# Recognition of a DUF86 protein by a helical minibinder

A helical surface that mixes charged side chains with nonpolar patches poses a double problem: a binder must cover the patches without stranding charges away from water. The target here, a bacterial DUF86 domain-containing protein, presents such a surface to a three-helix minibinder of 70 residues.

Target sequence: MPPELGDRDRALVLDMILAAEDALGFVAGFDVKTFAGSKLHQNAATIRSIEVVGEAAGRLSPECRQAHDDVQWSEIIGMRHRLIHGYDKVSLDLVWQVLQEDLPDLLQALRRIHIA

Starting binder: MKSKKEKVYEEIAEIDGEERAEELGEINAELAELIDKFLEENPESTEEEFFKFVDEIMEKSREIRRKREQ

Structure prediction before any mutation:
Amino acid sequence: MPPELGDRDRALVLDMILAAEDALGFVAGFDVKTFAGSKLHQNAATIRSIEVVGEAAGRLSPECRQAHDDVQWSEIIGMRHRLIHGYDKVSLDLVWQVLQEDLPDLLQALRRIHIA
Amino acid sequence: MKSKKEKVYEEIAEIDGEERAEELGEINAELAELIDKFLEENPESTEEEFFKFVDEIMEKSREIRRKREQ
Repeated sequence: MPPELGDRDRALVLDMILAAEDALGFVAGFDVKTFAGSKLHQNAATIRSIEVVGEAAGRLSPECRQAHDDVQWSEIIGMRHRLIHGYDKVSLDLVWQVLQEDLPDLLQALRRIHIA
Repeated sequence: MKSKKEKVYEEIAEIDGEERAEELGEINAELAELIDKFLEENPESTEEEFFKFVDEIMEKSREIRRKREQ
């Protein structure tokens, strides 16, 4: 049985949940062509939310990450670094892949981790 | 034609359940409208000013939702 989350880790997991929901909500109803053709400012809100997820993941205790090793924490944390090269150097295809493939799965895992 | 609220509901309900999806649909529709309005009213805004605006409204929204979970 995994140990209960400390208060700090619980707050970080909640921040990740809320930010992941924001990112998915902003792109709801888009296809990749619509996302790629959107104004930078719309994509910036989505990208910023993904950055919040990665930042929070990097601040989780090693104990929390080890207890929930079904989540690819290093990939989540590294995702943030790949997205931050300045505003005009973000790979929108990579961001779209994260939104479609990684973030929904992560959100479900975070819900299981987060104990109300 | 589906509204933003309906689109968010459809995308999120499979992940977070229907009650959460409806709440998020309302929130994201309001945020999207605020962003569109900011851009219409501030066509000369810099990227920095835009990011600051978005960060502020998104953090306020998350703060409200965070309190509801406590």

All structures and binding effects described here are computed predictions, not experimental findings. Each variant is built on the running best, initially the starting binder, and substitutions carry forward only where stated.

## The nonpolar contacts

Incorporating I to F at position 15 and I to H at position 35 is predicted to reduce affinity sharply. The isoleucines rest against target L107 and F26, respectively. The variant cannot be placed reliably, so neither substitution can be singled out.

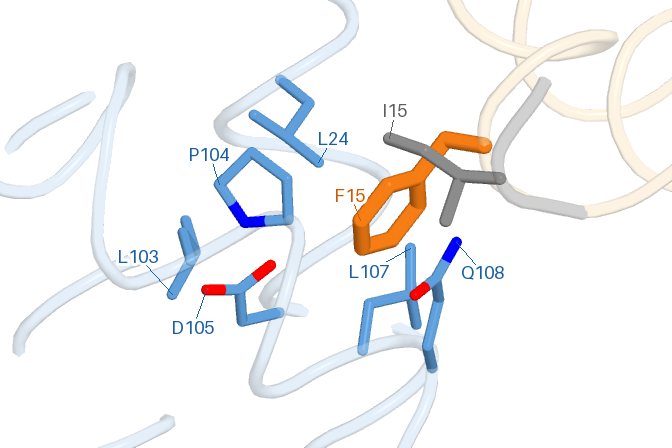
I to F at position 15, overlaid on the earlier pose, with the old side chain gray, the new orange and target residues including P104 and L107 blue. Dashes in these pictures mark polar contacts in a single prediction; the text follows the consensus of the predictions, so the two can differ.

Modelled with the target, the variant with I to V at position 15 seems a weaker binder. Valine loses the contact with target L107, suggesting that it is too short to reach.

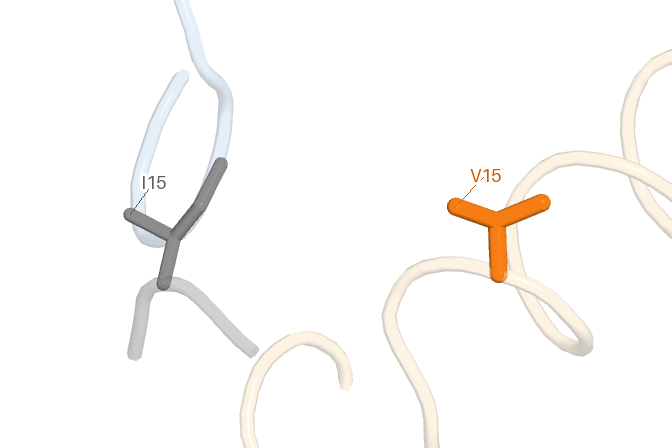
I to V at position 15, with the old binder overlaid on the new pose.

Once R to E at position 20, F to L at position 50 and F to W at position 51 are introduced, predicted binding weakens. Binder R20 pairs with target E21, while the phenylalanines meet target H41, A44 and Y87. No dependable pose emerges, though repulsion from E21 may contribute.

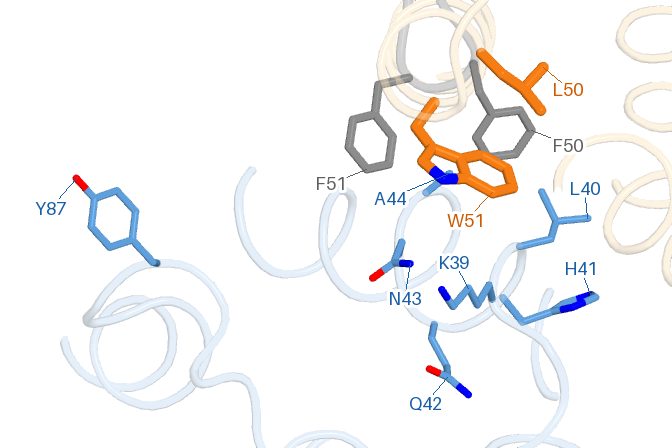
F to L at position 50 and F to W at position 51, near target H41, A44 and Y87.

## The charged face of the third helix

R to V at position 65 is expected to reduce binding greatly. The arginine lies against target L18 and forms a salt bridge with D22. Valine cannot supply that charge, a plausible cause, although its placement is uncertain.

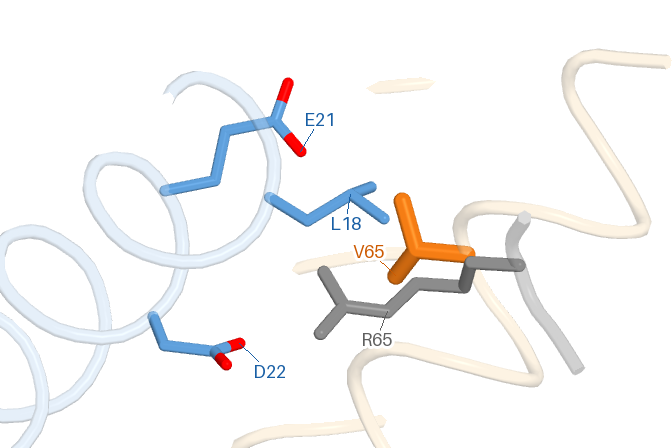
R to V at position 65, overlaid on the earlier pose beside target L18, E21 and D22.

Against the running best, R to E at position 20, D to E at position 55 and E to L at position 69 are predicted to leave a far poorer binder. The original residues pair with target E21, R48 and R111, respectively. Disturbing these salt bridges together may be costly, but no reliable pose confirms it.

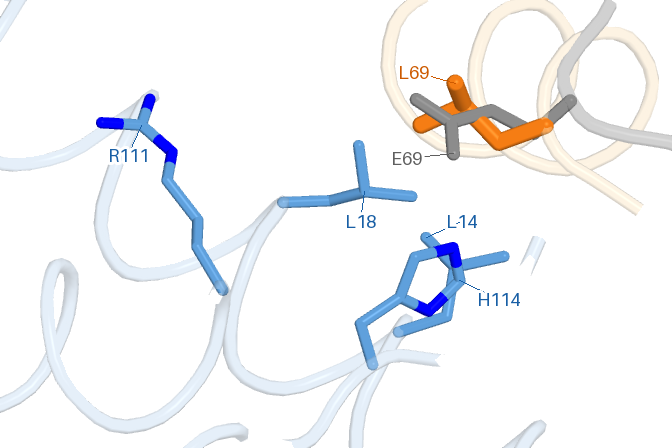
E to L at position 69, near target L14, R111 and H114.

Incorporating F to M at position 51 and E to L at position 69 lowers predicted affinity. M51 keeps target A44 but loses Y87, and L69 keeps target L14 but loses the bridge to R111. Either loss may outweigh a new contact between binder I35 and target H41.

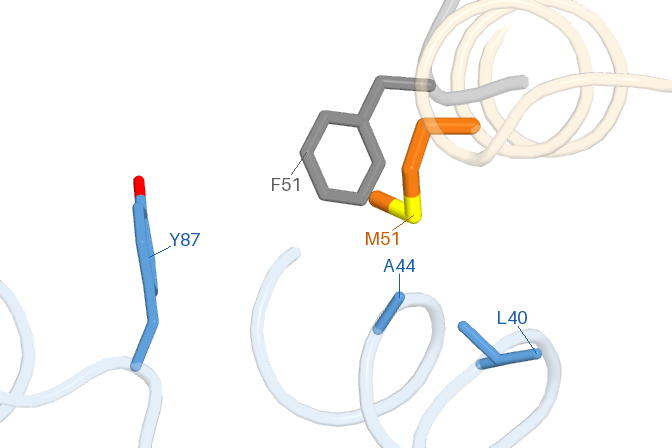
F to M at position 51, near target L40, A44 and Y87.

The variant with V to I at position 8 and D to E at position 55 appears to bind more weakly when modelled. Binder V8 grazes target A28, and D55 pairs with target R48. Each side chain gains a carbon, but without a trustworthy pose the cause stays open.

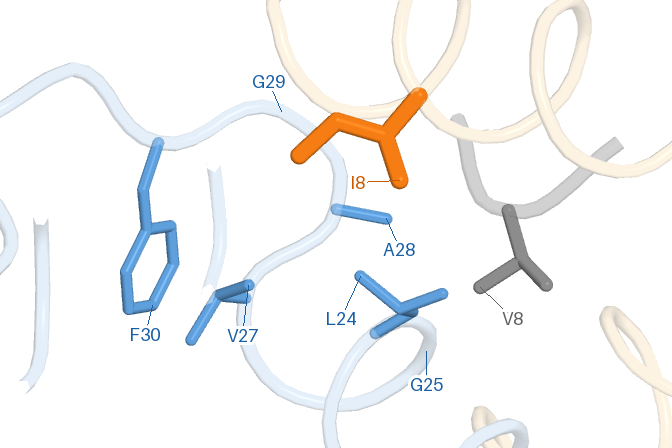
V to I at position 8, overlaid on the earlier pose near target G25 and A28.

## The surface around target G25 and its flanks

Once N to F at position 28 is introduced, the binder is predicted to become much tighter. Asparagine touches target G25, whereas phenylalanine spans D22, G25 and F26. Glycine has no side chain, so the ring probably fills the space above it. Binder K4 also gains a hydrogen bond to the backbone of target A28. This variant becomes the running best.

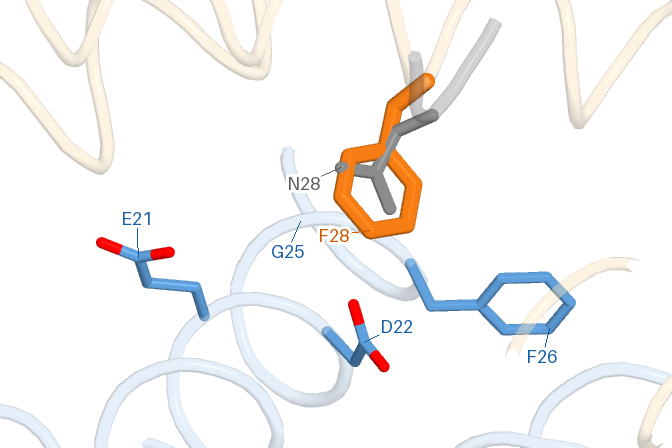
N to F at position 28, near target D22, G25 and F26.

The computed effect of F to M at position 51 with D to N at position 55 is a large loss of binding. F51 meets target N43 and A44, and D55 pairs with target R48. Neutral asparagine cannot keep that salt bridge, a possible explanation, though the new pose is unresolved.

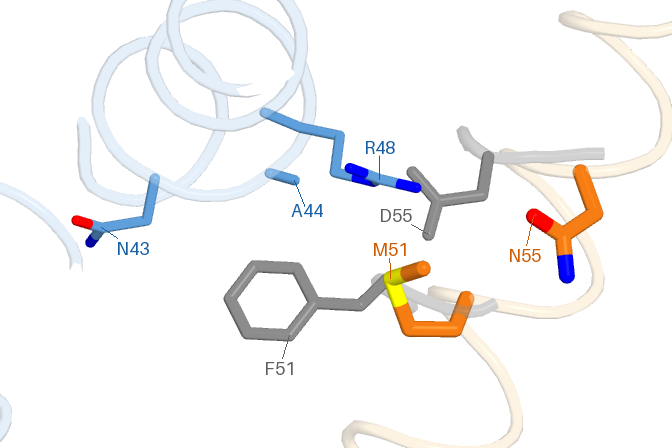
F to M at position 51 and D to N at position 55, overlaid on the earlier pose near target N43, A44 and R48.

Against the running best, R to G at position 20 and F to N at position 28 are predicted to give a far poorer binder. The bridge to target E21 disappears, and position 28 retains only target F26. The pose shifts and binder K4 loses its hydrogen bonds, so the damage seems to spread.

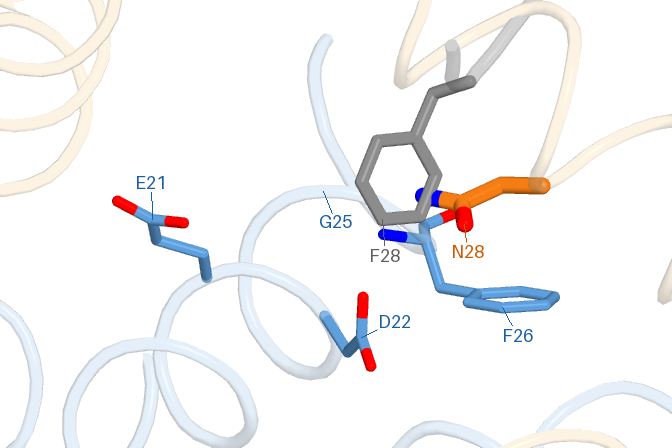
F to N at position 28, near target D22, G25 and F26.

Incorporating K to W at position 4 and V to T at position 54 scarcely alters predicted affinity. W4 keeps the hydrogen bond to the backbone of target G25, trading those to F26 and A28 for packing against F26. Binder position 54 moves from target A44 to L40. Gains and losses apparently balance, and neither substitution is kept.

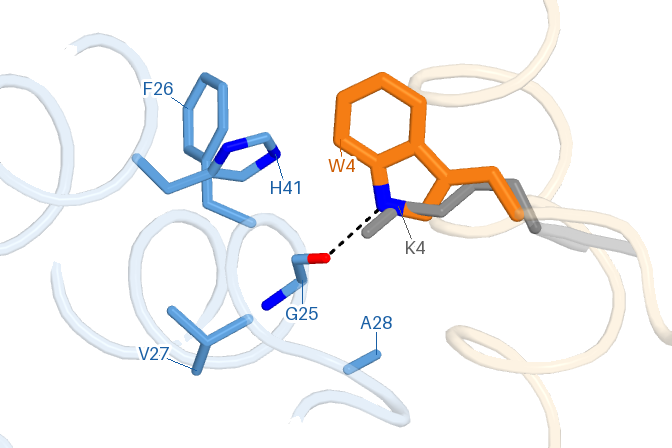
K to W at position 4, near target G25, F26 and A28.

## The edges of the site

Modelled in complex, the variant with R to W at position 20 and R to I at position 66 seems a much weaker binder. The arginines pair with target E21 and D15, respectively, and R66 also covers target L14 and L18. Lost charge pairing is a reasonable inference, although no credible pose results.

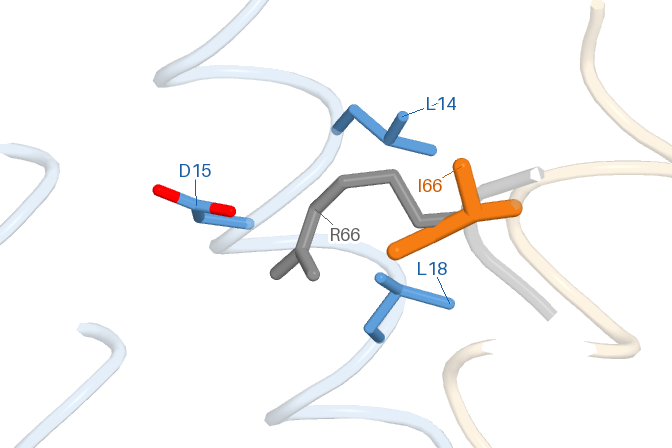
R to I at position 66, near target L14, D15 and L18.

Once E to R at position 11, F to M at position 51 and E to L at position 69 are introduced, predicted binding tightens. Position 11 trades packing against target A28 for glancing contacts extending to L99 and P104. M51 keeps target A44. L69 gives up the bridge to target R111, but removes a negative charge near E21 and hydrogen bonds through its backbone to H114. The last two substitutions fared worse on the starting binder, so credit cannot be assigned. All three carry forward.

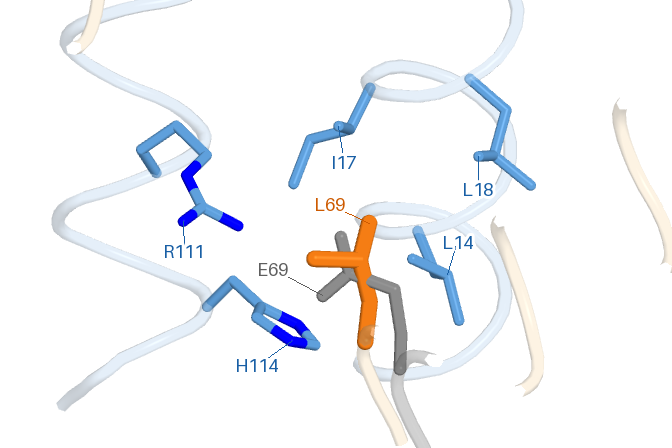
E to L at position 69, near target L14, R111 and H114.

F to K at position 50 essentially leaves predicted binding as it was. Lysine only brushes target L40, where the ring had rested, but binder V54 picks up that contact, perhaps compensating. The running best stands.

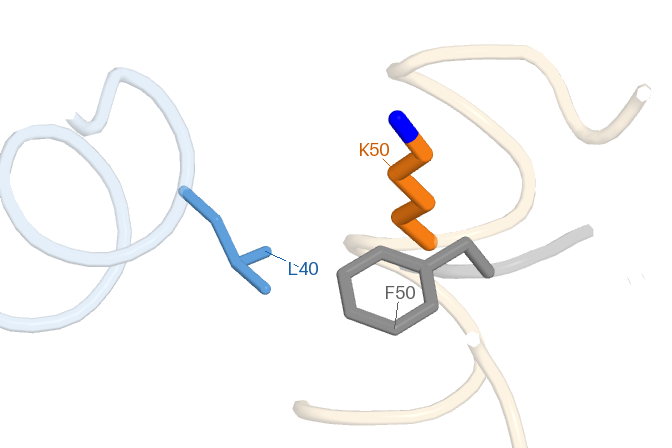
F to K at position 50, beside target L40.

## The first helix and the acidic centre

Against the running best, I to F at position 12 with F to K at position 50 is predicted to make a better binder. I12 scarcely reaches target L24, whereas F12 lies across E21, L24, G25 and L107. Since K50 alone is neutral, the ring's fuller packing probably supplies the gain. Both substitutions carry forward.

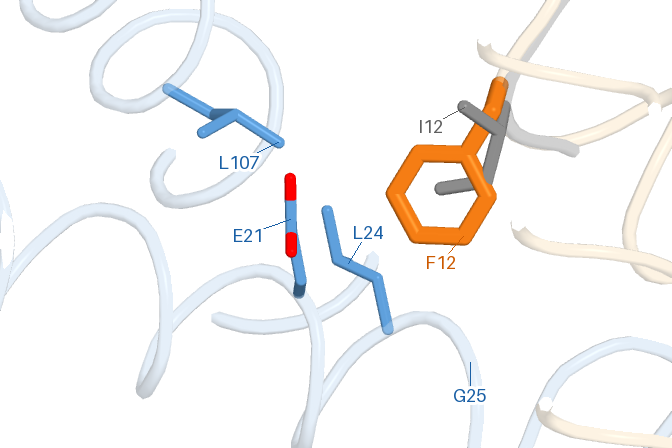
I to F at position 12, near target E21, L24, G25 and L107.

Incorporating F to R at position 12 and I to M at position 15 is expected to cut affinity severely. Both original residues cover the patch around target L107, and neither replacement holds a lasting contact. Binder K4 also loses its hydrogen bonds, suggesting that the first helix is unseated.

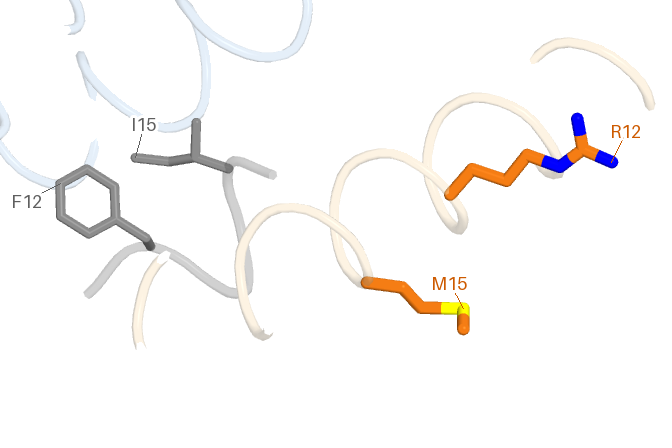
F to R at position 12 and I to M at position 15, with the old binder overlaid on the new pose.

The modelled variant with R to L at position 65 seems a far weaker binder. Arginine bridges to target E21 and D22 and hydrogen bonds to the backbone of L18, while leucine merely grazes L18. As with valine, a nonpolar side chain appears unable to serve this acidic patch.

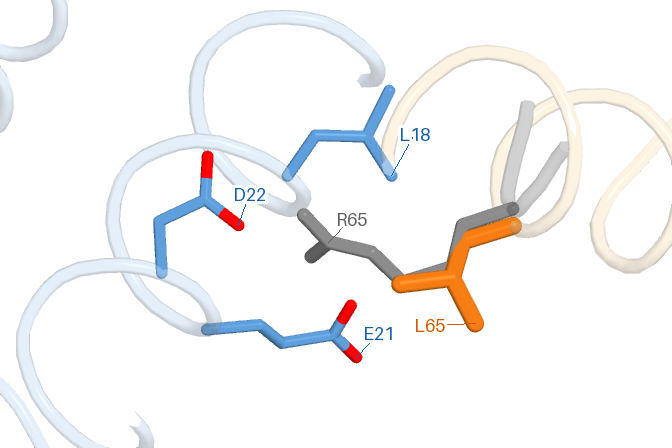
R to L at position 65, near target L18, E21 and D22.

With K to L at position 7 introduced, predicted binding is neither tighter nor weaker. Both side chains rest on target G29, so charge seems unimportant here. The substitution is not kept.

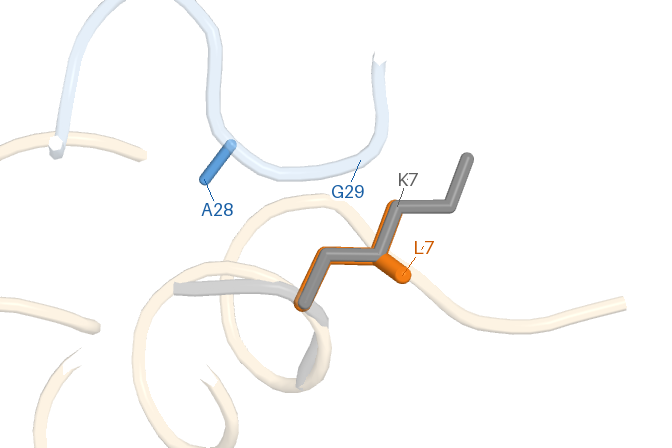
K to L at position 7, near target A28 and G29.

Together, K to H at position 7, F to R at position 28 and I to K at position 35 reduce computed binding. H7 adds target A28, R28 bridges to target D22 but loses E21, and position 35 moves from target F26 to L40. The new salt bridge may not repay the lost nonpolar packing, though no substitution is isolated.

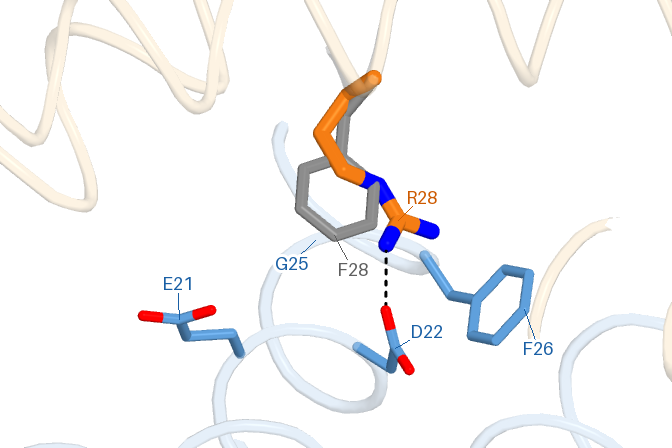
F to R at position 28, near target E21, D22 and G25.

## The whole interface

The overall best design carries R11, F12, F28, K50, M51 and L69, and is predicted to bind far better than the start, with a confidently modelled interface.

Final binder: MKSKKEKVYERFAEIDGEERAEELGEIFAELAELIDKFLEENPESTEEEKMKFVDEIMEKSREIRRKRLQ

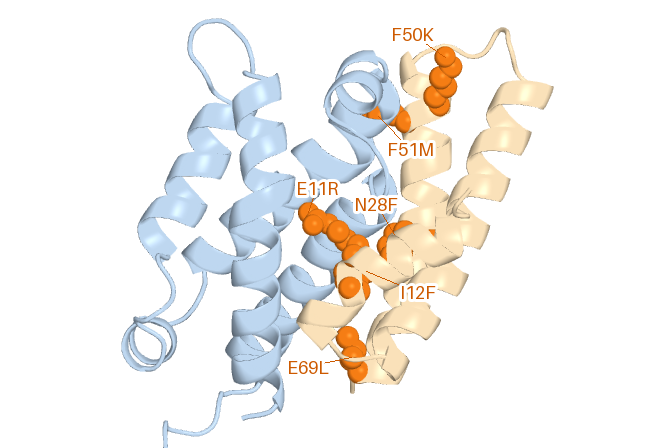
The final complex, with the target pale blue, the binder pale orange and side chains that differ from the start as orange spheres.

The predictions favor nonpolar packing bordered by matched charges. Phenylalanines at binder positions 12 and 28 cover the surface around target G25, and isoleucine at position 15 fits against target P104 and L107. Arginine at position 65 has the clearest support among the charges, pairing with target E21 and D22. Binder R20, D55 and R66 complement target E21, R48 and D15, although they are changed only alongside other residues. Binder positions 4, 7, 50 and 54 tolerate some substitution.

The predictions disfavor shortening binder I15, making position 65 nonpolar, and combinations that replace the ring at position 12 or 28 with a polar side chain or strip the charge from position 20, 55 or 66.